Working through a nanobody interface on a DUF1492 protein

The target is a bacterial protein containing a DUF1492 domain, and this sequence may represent just that domain. Its binding site is mostly helical, combining many acidic side chains with a few basic ones and patches of leucine and methionine.

Target sequence: MASAKVLYNLEKTMNTYKELKKKLEMLSMSIIKIRPMDGNNNSKITILDKLLEMDDMLDGLDEKEEMLLRLVYLEGTTFEKASSTIGVSRATAFRMRDRAATKIYEMKGRIYVSMPGCV

Starting nanobody (VHH): QVQLQESGGGLVQAGGSLRLSCAASEHTLSIDIMGWFRQAPGKEREFVAAISVLRGSTYYADSVKGRFTISRDNAKRTQYLQMSSLKPEDTAVYYCAAGFSYKGFESPDGVNYWGQGTQVTVSS

Predicted starting complex, target first:
């Protein structure tokens, strides 16, 4: 069972991902409207780098776990509808969310370079 | 909801080229991968090509590798399939496709949104 702290971290992480994707698209559209190809600045590069880092965390999940998180937190569907879409029970979907939240929490809370005996 | 609109299909002679376009109606926040499938008469829908939205990594079915190129303009929310050296065997309805995860996208079951399809006919 995932703690309230772990579940809060999941919600914050997915909200950040959502906001950064919105911002990247807006920056790309603004560049086209004002000066196409001339507005590729540090802000756009920094947002993309952070999105790729977060995308690597999502890639570390099982396929159905990732689909569940994208449906619920990015598309805004209910757990009932998301569980049906990915072919699991509602109870299983909540367990999958808890596992995914724990995996994301551990990925963000650990730096492998500080553990030289681990491979 | 994301709606996908294809364009660029038509009739072309063998050895010719076509470029397909697919535009999304709104933000692609949940979308991780986009691509193309095709369906010839009497056959099942099959994977053609895909591109990851953030990374830009490209993937191709063996039957089109070296002849087709997928690309994406994120600002326009549009992806393109440049088809060259076309063969009669490439004749099919081509469907734009979008998925929440690149894992399993090579199967139609991994696709979350479909376009309406555009006909490509390659005459000999």

Residues are numbered sequentially along each chain, without an antibody numbering scheme. The binder's CDR1 loop meets target Lys21, Arg70 and Glu75; CDR2 meets Leu51, Leu52 and nearby aspartates; and CDR3 reaches from Asp59 to Glu75. Each mutant is compared with the template, the best design so far. All structures are computer models, and every effect on binding is predicted from them rather than measured.

Is there any binding penalty from S30I, in CDR1?

Prediction: Yes, a large one. Binder Ser30 hydrogen-bonds to target Glu75 and, through its backbone, to Arg70. With isoleucine, no reliable pose emerges. A branched hydrocarbon has no hydroxyl to offer the glutamate and may be too bulky here.

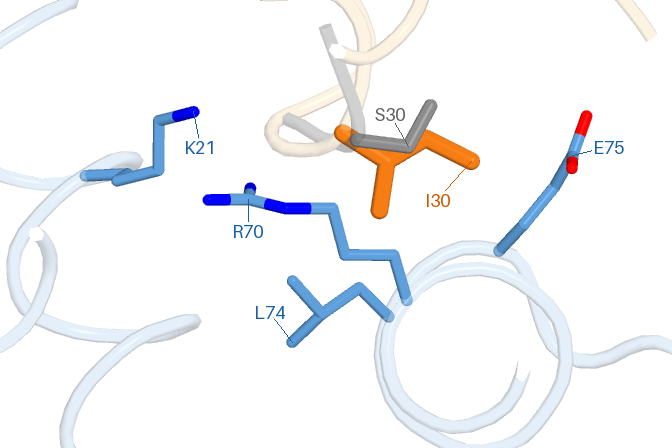
S30I near target Lys21, Arg70, Leu74 and Glu75, with the old side chain gray, the new one orange and target residues blue. Throughout, dashed lines are the polar contacts of just the one model drawn; only those that persist from model to model count as bonds in the text.

Would ordering K103Y, in CDR3, give me a better binder than the template?

Prediction: No, a far worse one. Binder Lys103 forms a salt bridge with target Glu66, hydrogen-bonds to the backbone of Asp59 and Leu61, and rests against Glu63. The mutant cannot be placed with confidence, suggesting that this acidic niche needs a flexible, positive side chain.

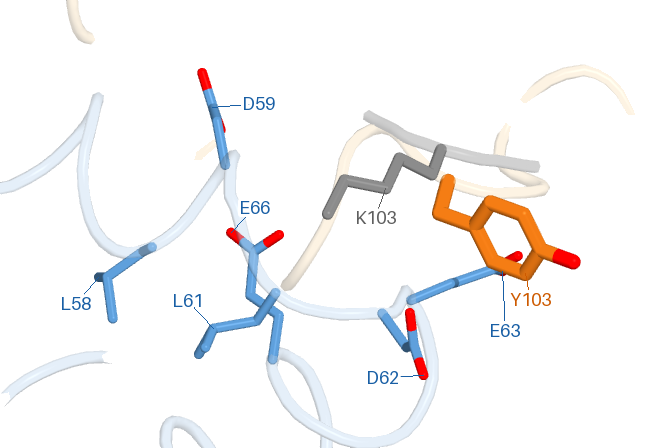
K103Y overlaid on the template's pose, near target Asp59, Leu61, Glu63 and Glu66.

If we swap in R55N/F100N, in CDR2 and CDR3, does the binder hold the target any differently?

Prediction: Yes, it loses much of its hold. Binder Arg55 pairs with target Asp56 and Asp59, while binder Phe100 lies against target Arg70 and Leu71. Asparagine supplies neither the charge of the first nor the nonpolar surface of the second. No dependable pose is found, and either substitution could be responsible.

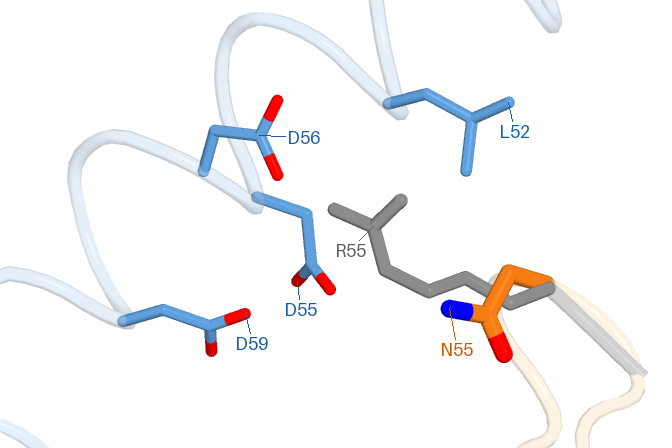
R55N overlaid on the template's pose, near target Leu52, Asp55, Asp56 and Asp59.

After D32A, in CDR1, how well does the nanobody bind?

Prediction: Probably about as well as before. Binder Asp32 forms a salt bridge with target Arg70 but sits near the like charges of Asp55, Asp59 and Glu66. Alanine only grazes Arg70, so lost attraction may offset relieved repulsion. Elsewhere, binder Tyr102 gains a hydrogen bond to target Asp55, and binder Lys103 loses its salt bridge to Glu66. The starting design remains the template.

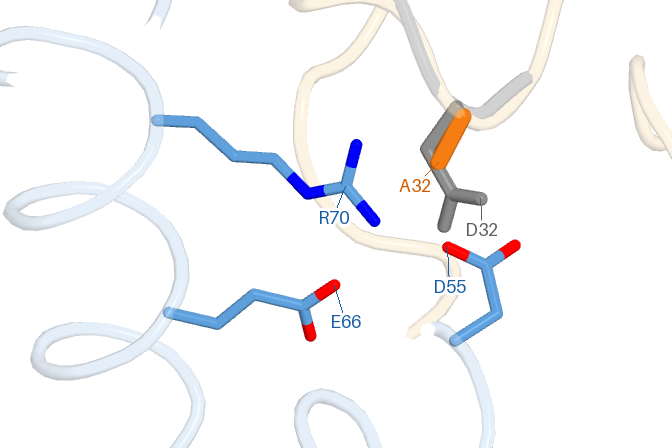
D32A beside target Asp55, Glu66 and Arg70.

Does L54I/F100L, in CDR2 and CDR3, carry a binding penalty?

Prediction: No, it brings a bonus. Binder Leu54 touches target Leu51 and Asp55, whereas Ile54 touches Lys21, Leu51 and Leu52. Binder Leu100 keeps phenylalanine's contacts with target Arg70 and Leu71 and adds Met67. Framework Ala75 of the binder also meets target Met29. A closer nonpolar fit may explain the gain, though neither substitution can be credited alone. Both enter the template.

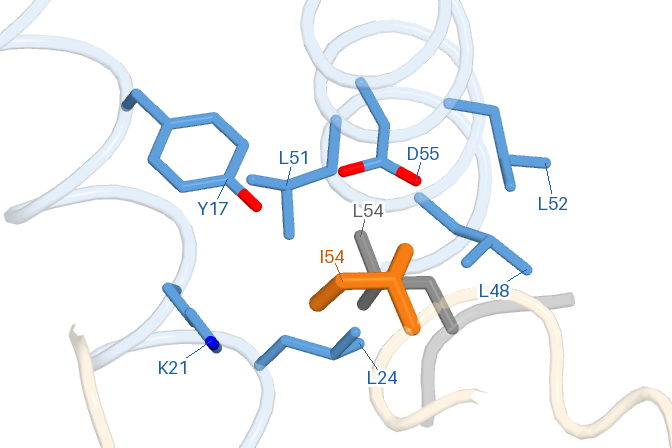
L54I among target Tyr17, Lys21, Leu51, Leu52 and Asp55.

Would ordering S30R, in CDR1, get me a better binder?

Prediction: No, a much worse one. Arginine could in principle pair with target Glu75, the hydrogen-bond partner of binder Ser30, but the mutant yields no trustworthy pose. Target Arg70 is also close and could repel it. Taken with S30I, this suggests a position suited to a small polar side chain.

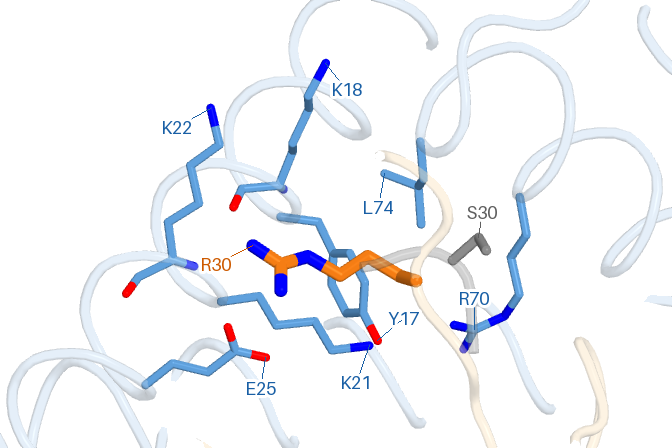
S30R overlaid on the template's pose, near target Lys21, Glu25, Arg70 and Leu74.

If we swap in L100Y/Y102R, both in CDR3, does the hold change?

Prediction: Yes, it weakens. Binder Tyr100 keeps the backbone hydrogen bond to target Arg70 but no longer packs against that residue. Binder Arg102 turns tyrosine's contact with target Asp59 into a salt bridge, while binder Arg55 loses its own bridge to Asp59, perhaps through competition. The hydrogen bond from binder Tyr113 to target Glu75 also disappears. The blame cannot be divided between the substitutions.

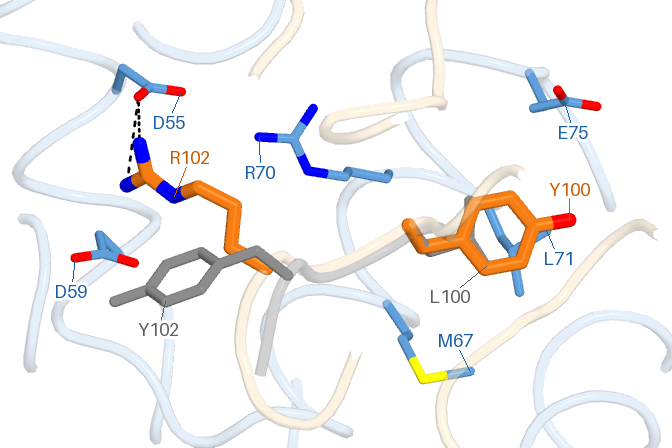
L100Y/Y102R with target Asp59, Met67, Arg70 and Leu71.

After S101R, in CDR3, how well does the nanobody bind?

Prediction: Probably less well than before. Binder Ser101 hydrogen-bonds to target Glu66; arginine makes a salt bridge there and also touches Glu63 and Met67. However, binder Lys103 loses its packing against target Asp59 and Glu63 and its hydrogen bond to the Leu61 backbone. The new charge seems to come at the expense of a well-placed neighbour.

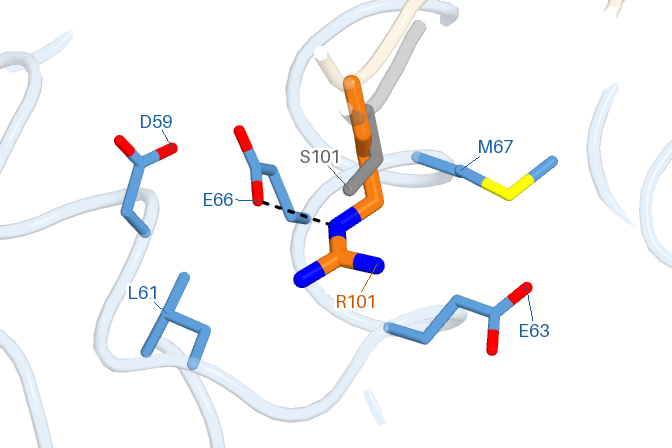
S101R near target Asp59, Leu61, Glu63, Glu66 and Met67.

Any binding penalty from L29N, in CDR1?

Prediction: Yes, there is a penalty. Binder Leu29 lies against target Lys18, Lys21 and Lys22. Asparagine keeps the backbone hydrogen bond to Lys21 but stops packing against it, and binder Ala75 parts from target Met29. Lysines have long hydrocarbon stems, which a small polar side chain probably covers poorly.

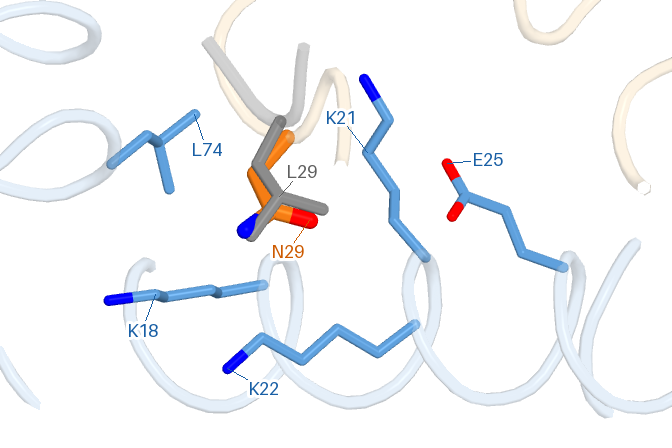
L29N beside target Lys18, Lys21 and Lys22.

Would ordering D32A on the L54I/F100L template give me a better binder?

Prediction: Yes, a better one. Binder Ala32 again gives up the salt bridge to target Arg70 and removes a charge near Asp55, Asp59 and Glu66, but now it packs against Arg70. Binder Ile54 gains contact with target Asp55, and binder Lys103 switches its salt bridge from Glu66 to Asp59, which binder Arg55 releases. The earlier neutral result suggests that the benefit depends on the surrounding residues. D32A joins the template.

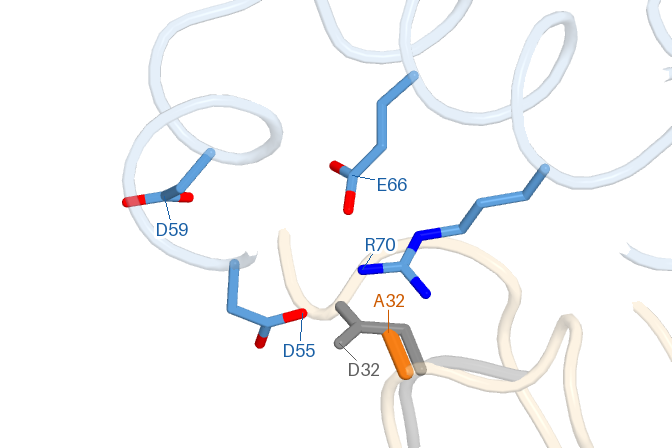
D32A near target Asp55, Asp59, Glu66 and Arg70.

If we swap in L29I, in CDR1, does the binder hold on any differently?

Prediction: Not really; it is much as before. Like leucine, binder Ile29 covers target Lys18, Lys21 and Lys22, as suits a similarly nonpolar isomer. Binder Thr28 loses its backbone hydrogen bond to target Lys21 at no evident cost. The template keeps leucine.

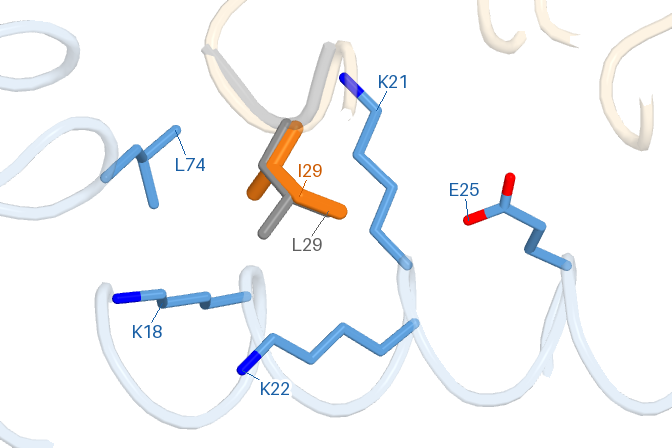
L29I beside target Lys18, Lys21 and Lys22.

After Y102S, in CDR3, how well does the nanobody bind?

Prediction: Probably better than before. Binder Tyr102 packs against and hydrogen-bonds to target Asp59, whereas serine only skims Asp59 and Glu66. The gains appear next door: binder Ser101 packs against target Glu66, and binder Lys103 trades its Asp59 salt bridge for Glu66 and adds a hydrogen bond to the Leu58 backbone. Removing the ring may let the loop settle. Y102S is carried forward.

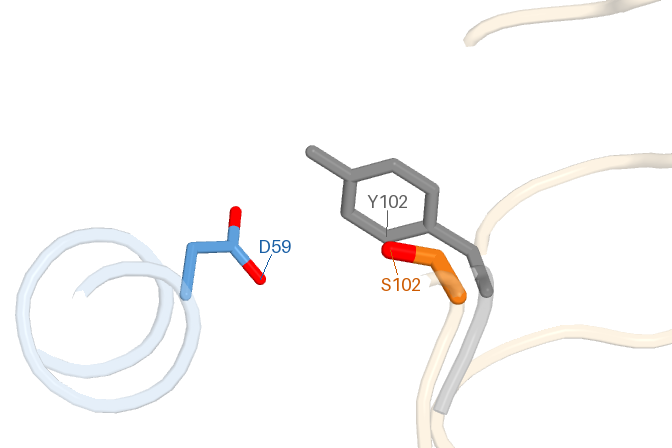
Y102S next to target Asp59.

Is there a binding penalty from R55K/L100D, in CDR2 and CDR3?

Prediction: Yes, a heavy one. In the template, binder Arg55 touches target Leu52 and pairs with Asp56, while binder Leu100 nestles against target Met67, Arg70 and Leu71. The mutant has no convincing pose. Lysine preserves the positive charge, so aspartate in a largely nonpolar patch is the likelier cause, but the two are not tested separately.

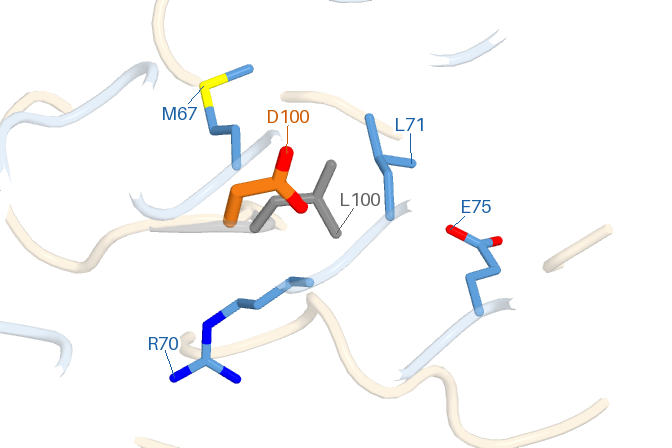
L100D overlaid on the template's pose, near target Met67, Arg70, Leu71 and Glu75.

Would ordering I31D, in CDR1, give me a better binder than I have now?

Prediction: No, a worse one. Both Ile31 and Asp31 of the binder hydrogen-bond to target Lys21 through their backbone. Binder Arg55 gains salt bridges to target Asp55 and Asp59, while binder Lys103 loses its hydrogen bond to the Leu58 backbone. These changes do not clearly explain the decline; isoleucine may help support the loop.

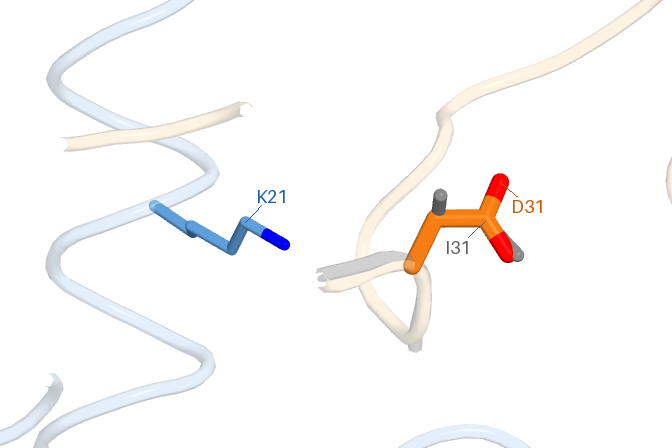
I31D beside target Lys21.

If we swap in L100R, in CDR3, is the hold any different?

Prediction: Yes, it is far weaker. Binder Arg100 still touches target Met67 and Leu71, keeps the backbone hydrogen bond to Arg70 and gains a salt bridge with Glu75. It loses leucine's packing against Arg70, however. A positive charge beside that arginine and a nonpolar patch probably costs more than the bridge returns.

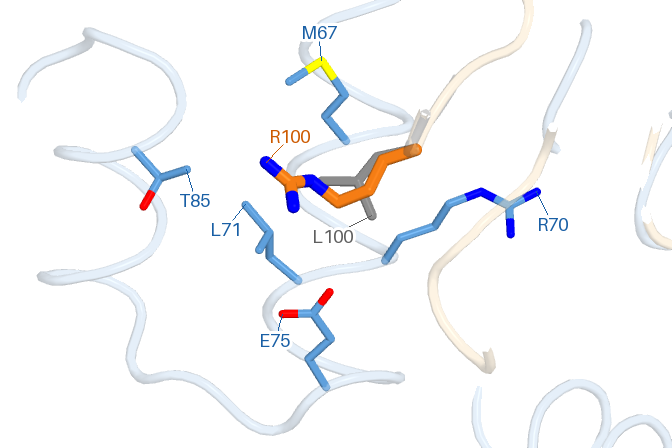
L100R among target Met67, Arg70, Leu71 and Glu75.

After L29Y, in CDR1, how well does the nanobody bind?

Prediction: Probably about as well as before. Binder Tyr29 retains leucine's contacts with target Lys18, Lys21 and Lys22 and adds a hydrogen bond to Glu25, with no clear benefit. Covering the lysine stems seems to matter more than the exact shape that does it. Leucine stays.

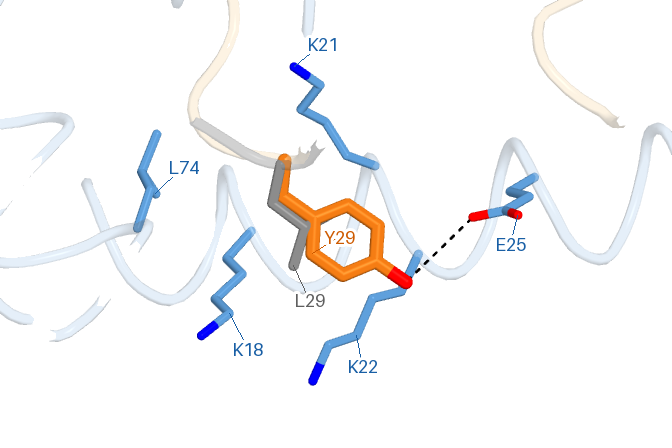
L29Y near target Lys18, Lys21, Lys22 and Glu25.

Any binding penalty from N112S, in CDR3?

Prediction: None, and no bonus either. Binder Asn112 only brushes target Met67, and serine does the same. Exchanging small polar residues at the rim of the interface appears to matter little, and the template is unchanged.

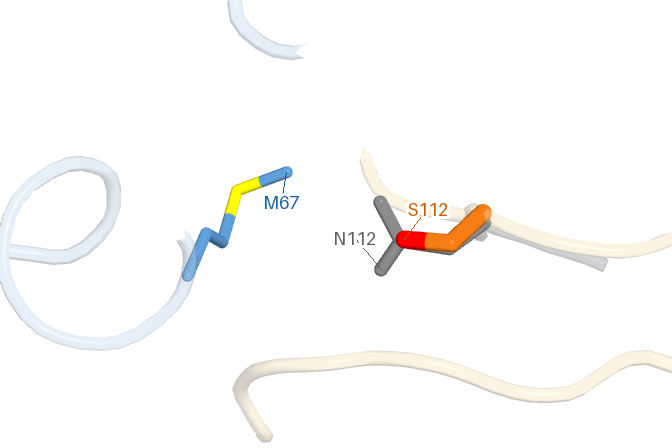
N112S next to target Met67.

The best design overall carries D32A/L54I/F100L/Y102S. It is predicted to bind far better than the starting nanobody, and its interface is modelled with confidence.

Final sequence: QVQLQESGGGLVQAGGSLRLSCAASEHTLSIAIMGWFRQAPGKEREFVAAISVIRGSTYYADSVKGRFTISRDNAKRTQYLQMSSLKPEDTAVYYCAAGLSSKGFESPDGVNYWGQGTQVTVSS

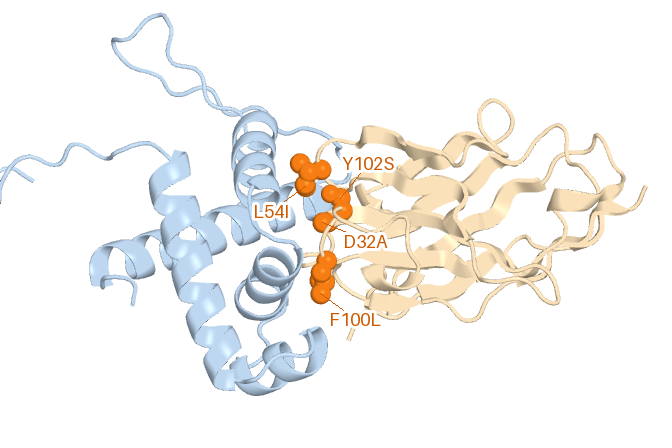
The whole final complex, with the target pale blue, the binder pale orange and side chains that differ from the start as orange spheres.

What does this target want from a binder? The predictions favor aliphatic side chains on its nonpolar patches: binder Ile54 against target Leu51 and Leu52, and binder Leu100 against target Met67, Arg70 and Leu71, although these are only introduced together. At binder position 29, leucine, isoleucine or tyrosine can cover the target's lysine stems.

Among polar contacts, the predictions favor keeping binder Ser30 at target Glu75, and binder Ser101 and Lys103 at the acidic stretch around target Glu66. Binder Arg55 pairs with target Asp56, though it is never changed alone. Small residues are favored at binder positions 102 and 32, the latter only once Ile54 and Leu100 are present.

The predictions argue against bulk at binder position 30, charge at 100, asparagine at 29, aspartate at 31, arginine at 101 and tyrosine at 103. Although the site is acidic, every mutant that adds an arginine is predicted to bind worse, even when it forms a new salt bridge.